Client: The target is the bacterial protein GrpE, or possibly one domain of it: MRKAAERMDASMPNDGGEPVEGDDVKGLRRALEEQQQQNLRLLADFDNLRRRVSRENESSRGEARRATLLPILGVLDTLERALAAGSTDPDFYEGVAATHRLFLTALREAGAMPVETVGQPFDPKLHEAIGTVPSDEVEPGTVAREVRRGWRLEDGLLRPAQVVVAKDEEPARPWR

My starting design is a 69-residue minibinder: MDDELLKIIIKMYKAGKPLQKLIDKEIEKRKDEDDDDDDDDGDDEIDILKEMFKQAKSLQKKFEKLLKA

Structure prediction before any mutation:
């Protein structure tokens, strides 16, 4: 049991310690300084690890949110196609319409907002042009029609809107 | 997953079974109409219904995995 006493078993700091740096005191001072430097390095490493884990958690939550929301947009598209095709069954139509309203509300509560389209200037950051249409009633470069709804979050685009853009009306010529 | 997103997923999950039942009922209604032999104009609506059912079912499975995590 006394091996620990020979190895610095002084629970009393500074007992018999001399202010003059003898060999024993100098060795203890250097060991203390090395321990303090190790503690400082460990604290810095722990802070760096903590910050890295926090950044990874934020990025992972953003990716998970997008991965959850994107498939919902596909279901929403099919609901919208079904409503546009119409139905002779009013119970089916109303059930689809109610589900559509529920999904729209849920998307907005999750922070998703529809991209503005018809009547807006074409913006390649928000819109994907899938065609053009001649028009002399609206300015060229204005979105004339929405084909697929686009969606965005506060931190970026979920998916662009697919739109048809107005262009200058060319001189008349026969269609092929 | 945070609590607000979880509440949103639960709400959409609860709508999934009613939607699938509604689609199935409409598909079966159109199967009965096929016995009439003049049903060439219903193919586009049936294709829409089948796609809607496939996507709703796939989404339901994804929600089940998220809710178990």

Where does it sit?

Consultant: Two binder helices lie against a largely helical stretch of the target, from R65 to A110. Its nonpolar surface includes I72, V75, L79, F92 and F103, with the charged R65, D89 and E109 at the margins. The structures are computed, so every effect on binding is a prediction, not a measurement. Each design is compared with the reference, meaning the best so far, which is initially your starting sequence.

Client: Should I expect K to R at position 62 to boost binding?

Consultant: Yes, a boost is likely, and this design becomes the reference. On the binder's second helix, lysine and arginine both rest against the target's P71. Arginine keeps the positive charge, and its broad, flat tip may cover the proline ring better, though the contacts themselves show no difference.

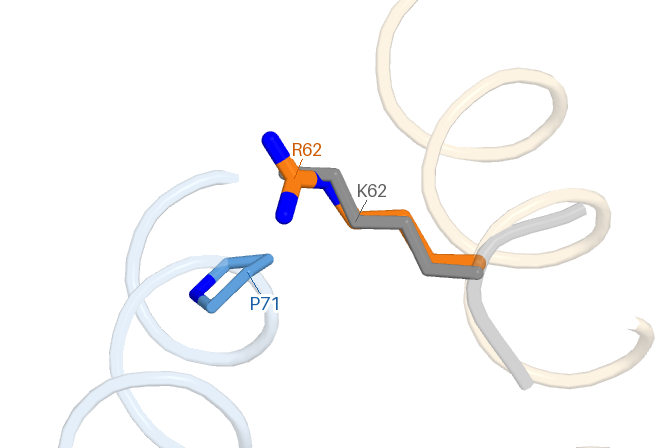
K to R at position 62 beside the target's P71, with the old side chain gray, the new one orange and target residues blue. In every panel, a dashed line is a polar contact in that particular model; the discussion ignores those that don't recur across predictions.

Client: I'm tempted to drop F to H at position 63 from the panel. Would that mean missing a better binder?

Consultant: No, drop it; predicted binding declines sharply. The binder's F63, also on the second helix, leans on the target's I72. With histidine, no reliable bound arrangement emerges. A smaller, polar ring is presumably a poor partner for that purely hydrocarbon side chain.

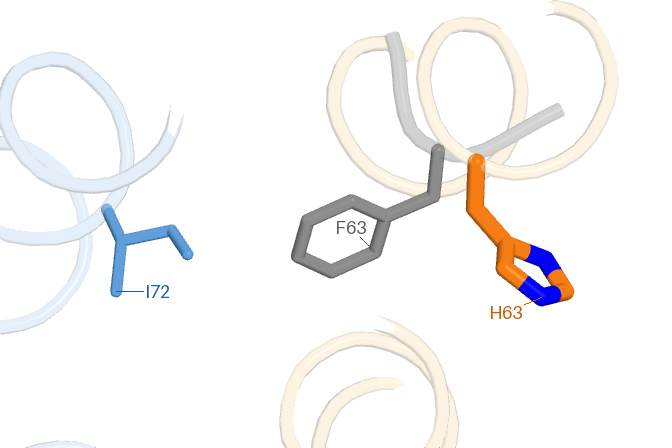
F to H at position 63, shown with the target's I72.

Client: Any binding penalty from L to I at position 49?

Consultant: Yes, a predicted penalty, so leucine stays. Either residue on the second helix meets the target's F92. Elsewhere, the binder's L5 reaches the target's R65, and the binder's Q55 trades nonpolar contact with the target's T78 for hydrogen bonds to T78 and the V75 backbone. Those gains don't explain a decline. Isoleucine branches closer to the backbone, which may suit this helical site less well.

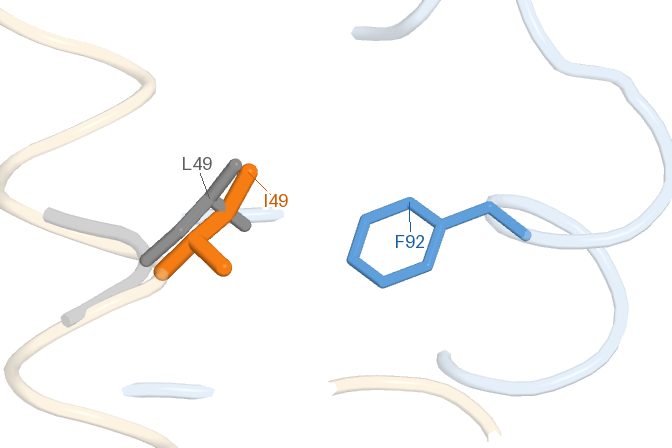
L to I at position 49, shown with the target's F92.

Client: Should I expect L to H at position 5 to boost binding?

Consultant: No, expect a steep decline. Near the start of the binder's first helix, L5 lies against the target's T68, and the histidine design has no dependable placement on the target. I infer that this end of the interface needs nonpolar cover, which a polar ring supplies poorly.

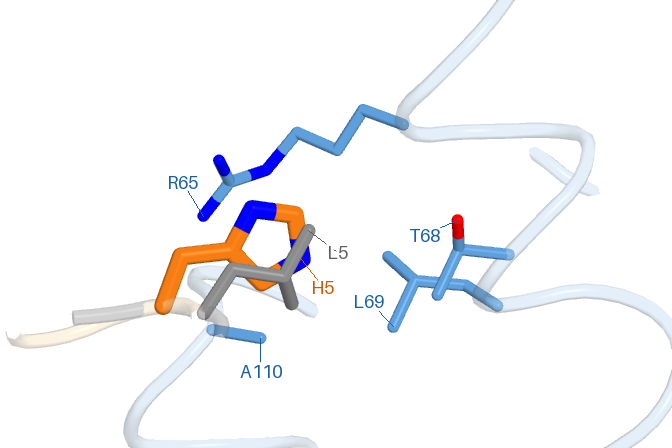
L to H at position 5, laid onto the reference pose, with the target's R65, T68, L69 and A110.

Client: Would I miss a better binder by dropping L to V at position 22?

Consultant: No, drop it; modelled binding falls a long way. From the first helix, the binder's L22 touches the target's F92 and G95. Glycine has no side chain, leaving room for a neighbor to fill. Valine probably reaches too little of that space, and no convincing complex is predicted.

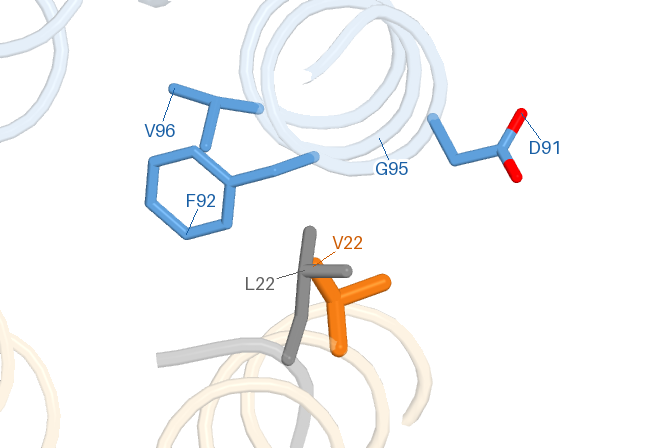
L to V at position 22, among the target's D91, F92, G95 and V96.

Client: Any binding penalty from L to A at position 22?

Consultant: Yes, a heavy one is predicted, again without a trustworthy pose. Alanine favors helices, so valine's weaker helix preference can't account for both results. Their shared shortcoming seems to be reach: neither extends toward the target's F92 and G95 as leucine does. L22 stays.

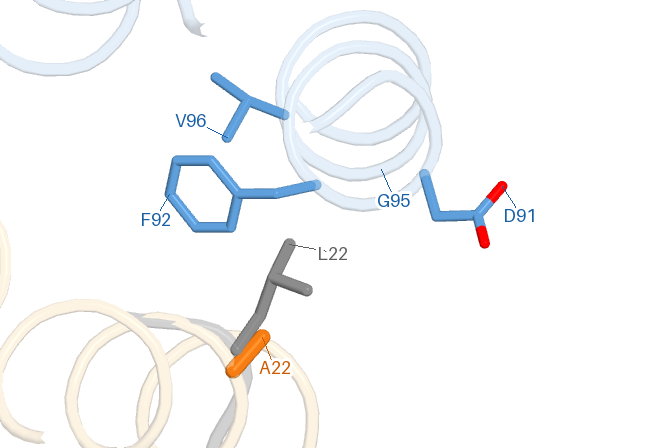
L to A at position 22, among the target's D91, F92, G95 and V96.

Client: Should I expect L to A at position 66 to boost binding?

Consultant: No, expect a large decline. The binder's L66, near the end of the second helix, covers the target's T68. With alanine, the prediction no longer settles on a bound position. A lone methyl group probably cannot stand in for leucine against the threonine.

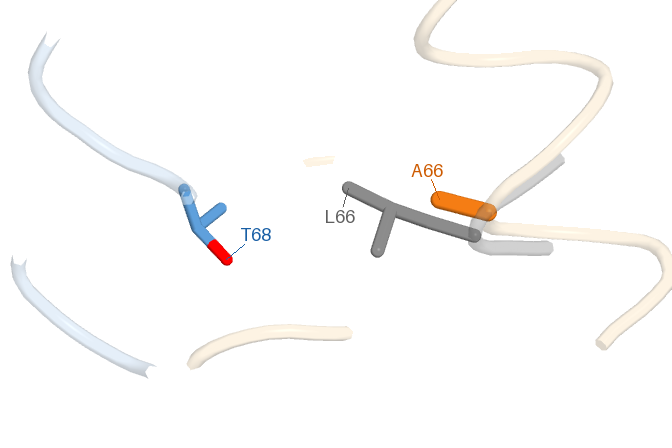
L to A at position 66, shown with the target's T68.

Client: I'm tempted to drop A to V at position 56. Would that mean missing a better binder?

Consultant: Yes, keep it; it is predicted to bind better and joins R62 in the reference. This second-helix position only grazes the target's V75, before and after, so the contacts leave the gain unexplained. Valine's extra methyl groups may fill a little spare room beside that nonpolar residue.

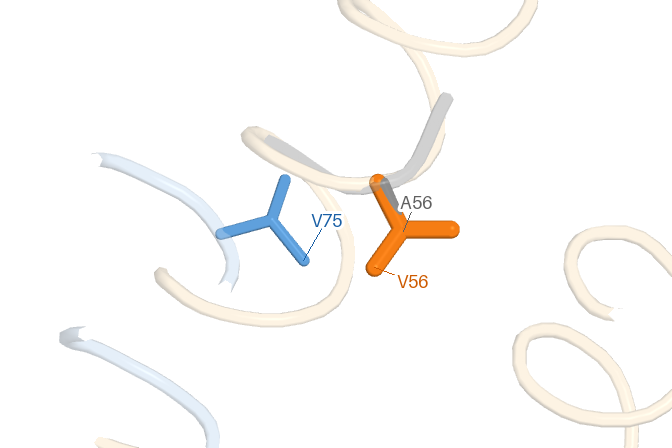
A to V at position 56, shown with the target's V75.

Client: Any binding penalty from M to W at position 52?

Consultant: Yes, a large predicted penalty, so methionine stays. From the second helix, M52 meets the target's T78, L79, A82 and F92. Tryptophan retains these and adds V96, while the binder's Q55 switches to hydrogen bonding with the target's T78. Touching more need not mean fitting better: the rigid indole may crowd a space that flexible methionine can adapt to.

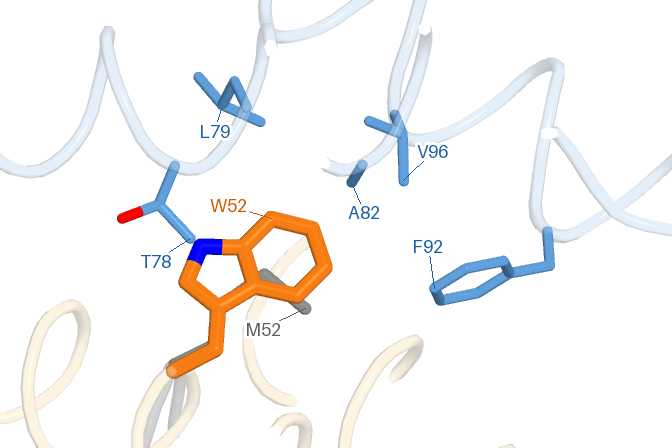
M to W at position 52, with the old binder laid onto the new pose and the target's T78, L79, A82, F92 and V96 drawn.

Client: Should I expect E to R at position 26 to boost binding?

Consultant: Yes, a large boost is likely, and the reference now carries R26 with V56 and R62. On the first helix, E26 hydrogen bonds to the target's S87 and touches F92, but puts a negative charge near the target's D89. Arginine gives up that hydrogen bond and lies against both D89 and F92. Relief of charge repulsion is the likely benefit, although R26 shows no salt bridge.

The fit shifts elsewhere too. The binder's V56 settles onto the target's V75, while the binder's L19 leaves the target's T99, and the binder's M52 leaves the target's A82 and F92.

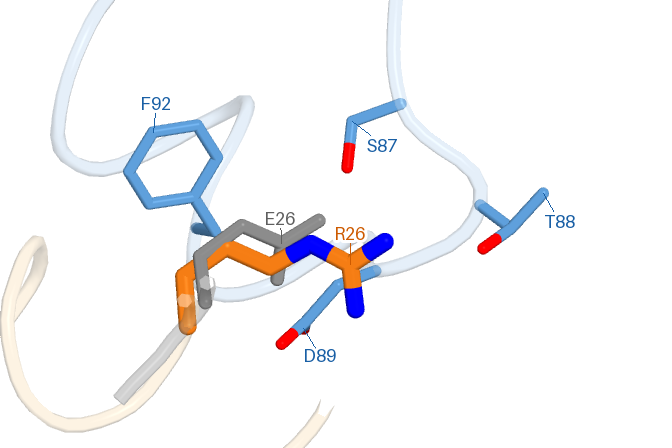
E to R at position 26, with the target's S87, T88, D89 and F92.

Client: With that reference, would dropping M to W at position 52 mean missing a better binder?

Consultant: No, drop it; predicted binding again declines sharply. The binder's M52 now rests only on the target's T78, which might suggest room to grow, yet the tryptophan design finds no credible pose. The same outcome in both backgrounds supports the idea that the ring is too bulky or rigid here.

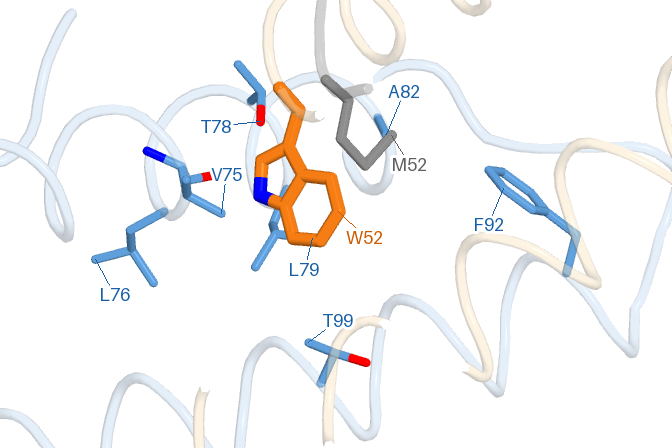
M to W at position 52, laid onto the reference pose, with the target's V75, L76, T78, L79, A82, F92 and T99.

Client: Any binding penalty from M to F at position 12?

Consultant: None predicted, and no bonus either, so the reference keeps methionine. On the first helix, M12 nestles against the target's I72, F103 and A106; phenylalanine does too, and also reaches L107. The binder's L19, L22 and K29 pick up contact with the target's T99, V96 and D89, respectively. However, the binder's I8 loses the target's A106 and E109, and its Q55 loses the target's T78. The gains and losses may simply cancel.

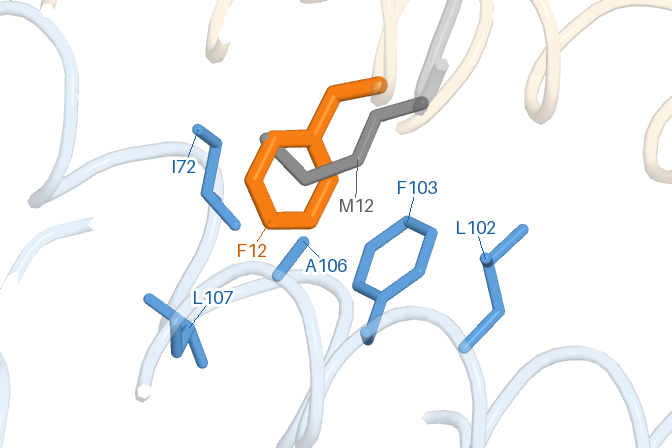
M to F at position 12, with the target's I72, L102, F103, A106 and L107.

Client: Should I expect I to L at position 23 to boost binding?

Consultant: No, expect essentially no change, and I23 stays. This first-helix isoleucine just brushes the target's F92, whereas leucine makes fuller contact. The binder's L22, R26 and L49 already surround that ring, so further cover may add little.

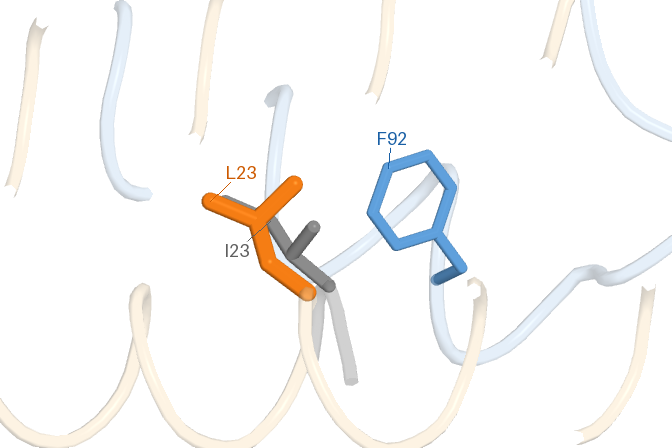
I to L at position 23, shown with the target's F92.

Client: I'm tempted to drop L to F at position 19. Would that mean missing a better binder?

Consultant: No, drop it; computed binding is much worse. The binder's L19, on the first helix, touches the target's L79, and phenylalanine extends to V96 and T99 as well. The binder's R26 gains a salt bridge with the target's D89, but the binder's V56 loses its hold on the target's V75. The larger ring may disturb how the two helices sit, though these contacts don't fully explain so big a decline.

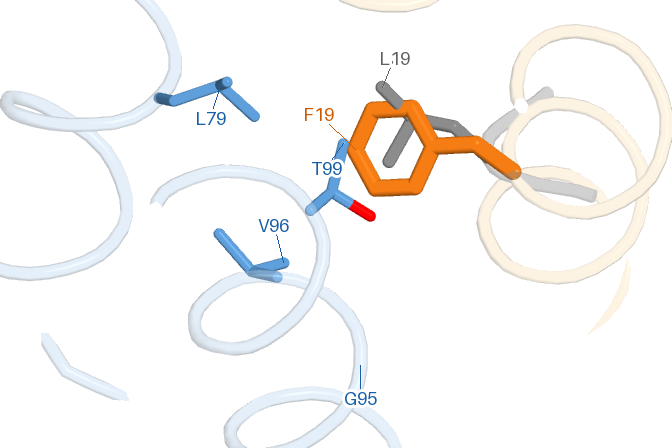
L to F at position 19, with the target's L79, G95, V96 and T99.

Client: Any binding penalty from L to F at position 66?

Consultant: Yes, a severe predicted penalty, so L66 stays. Leucine sits snugly against the target's T68, while phenylalanine, despite its size, only skims it. Since alanine also fares badly, the position seems to need leucine's particular shape as well as its nonpolar character.

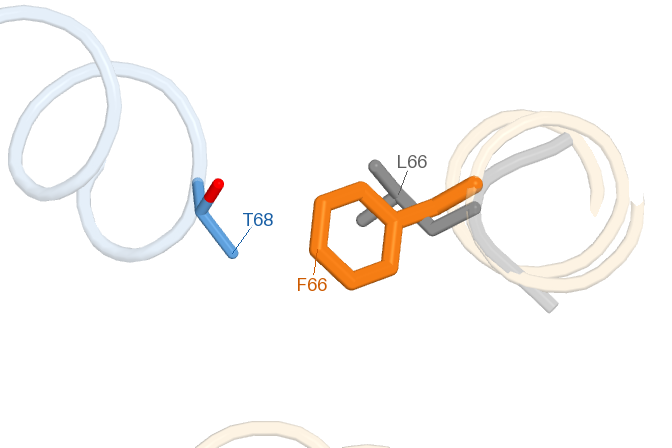
L to F at position 66, shown with the target's T68.

Client: Should I expect Q to S at position 55 to boost binding?

Consultant: No, expect about the same binding, so glutamine stays. On the second helix, Q55 lies against the target's V75 and T78. Serine keeps V75 and hydrogen bonds to T78. The binder's E51 gains contact with the target's T78 and a salt bridge with R81, and the binder's R62 hydrogen bonds to the backbone of the target's A67. Meanwhile, the binder's V56 slips off the target's V75. The new polar links may only offset lost packing and the cost of shedding water.

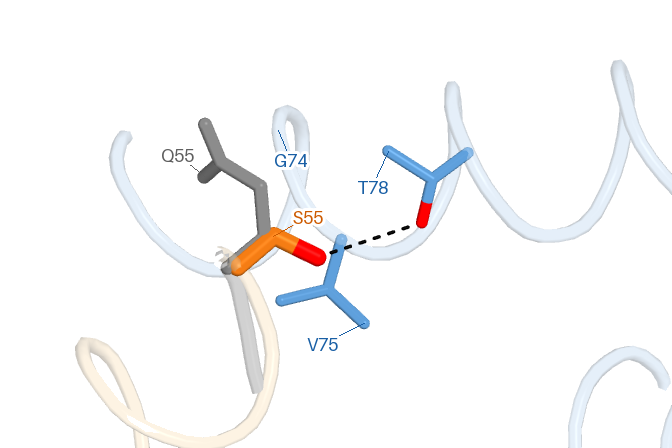
Q to S at position 55, with the target's G74, V75 and T78.

Client: Which design comes out best overall?

Consultant: The one with E to R at position 26, A to V at position 56 and K to R at position 62. Its modelled interface is confident, and its predicted binding is far better than the start's. Its sequence is: MDDELLKIIIKMYKAGKPLQKLIDKRIEKRKDEDDDDDDDDGDDEIDILKEMFKQVKSLQKRFEKLLKA

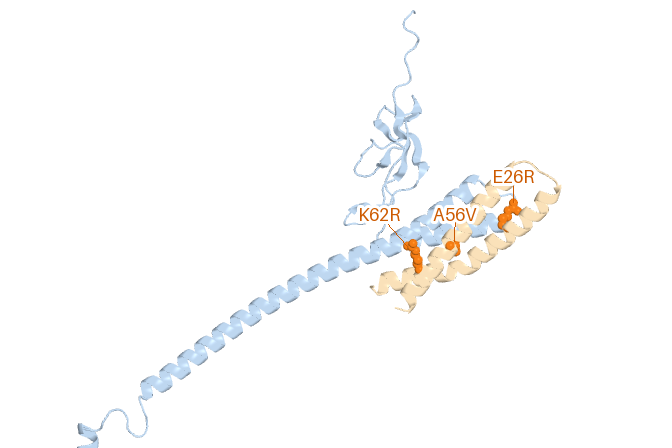
The whole final complex, with the target pale blue, the binder pale orange and side chains that differ from the start as orange spheres.

Client: What does this target want from a binder?

Consultant: The predictions favor closely fitted nonpolar side chains along both helices. That means binder leucines at 5 and 66 near the target's R65 and T68, at 19 against L79, and at 22 and 49 around F92. They also favor binder F63 against the target's I72, flexible M52 by T78 and V56 beside V75.

At the margins, they favor arginine at binder position 26, beside the target's acidic D89, and at 62, over P71. The binder's D2, K11 and K29 form salt bridges with the target's R65, E109 and D89, respectively, though no substitution tests them. Binder positions 12, 23 and 55 tolerate the alternatives tried.

The predictions argue against an acidic residue at binder position 26, histidine at 5 or 63, shorter side chains at 22 or 66, isoleucine at 49, and bulky aromatics at 19, 52 or 66. On this surface, matching shape and charge appears to matter more than adding contacts.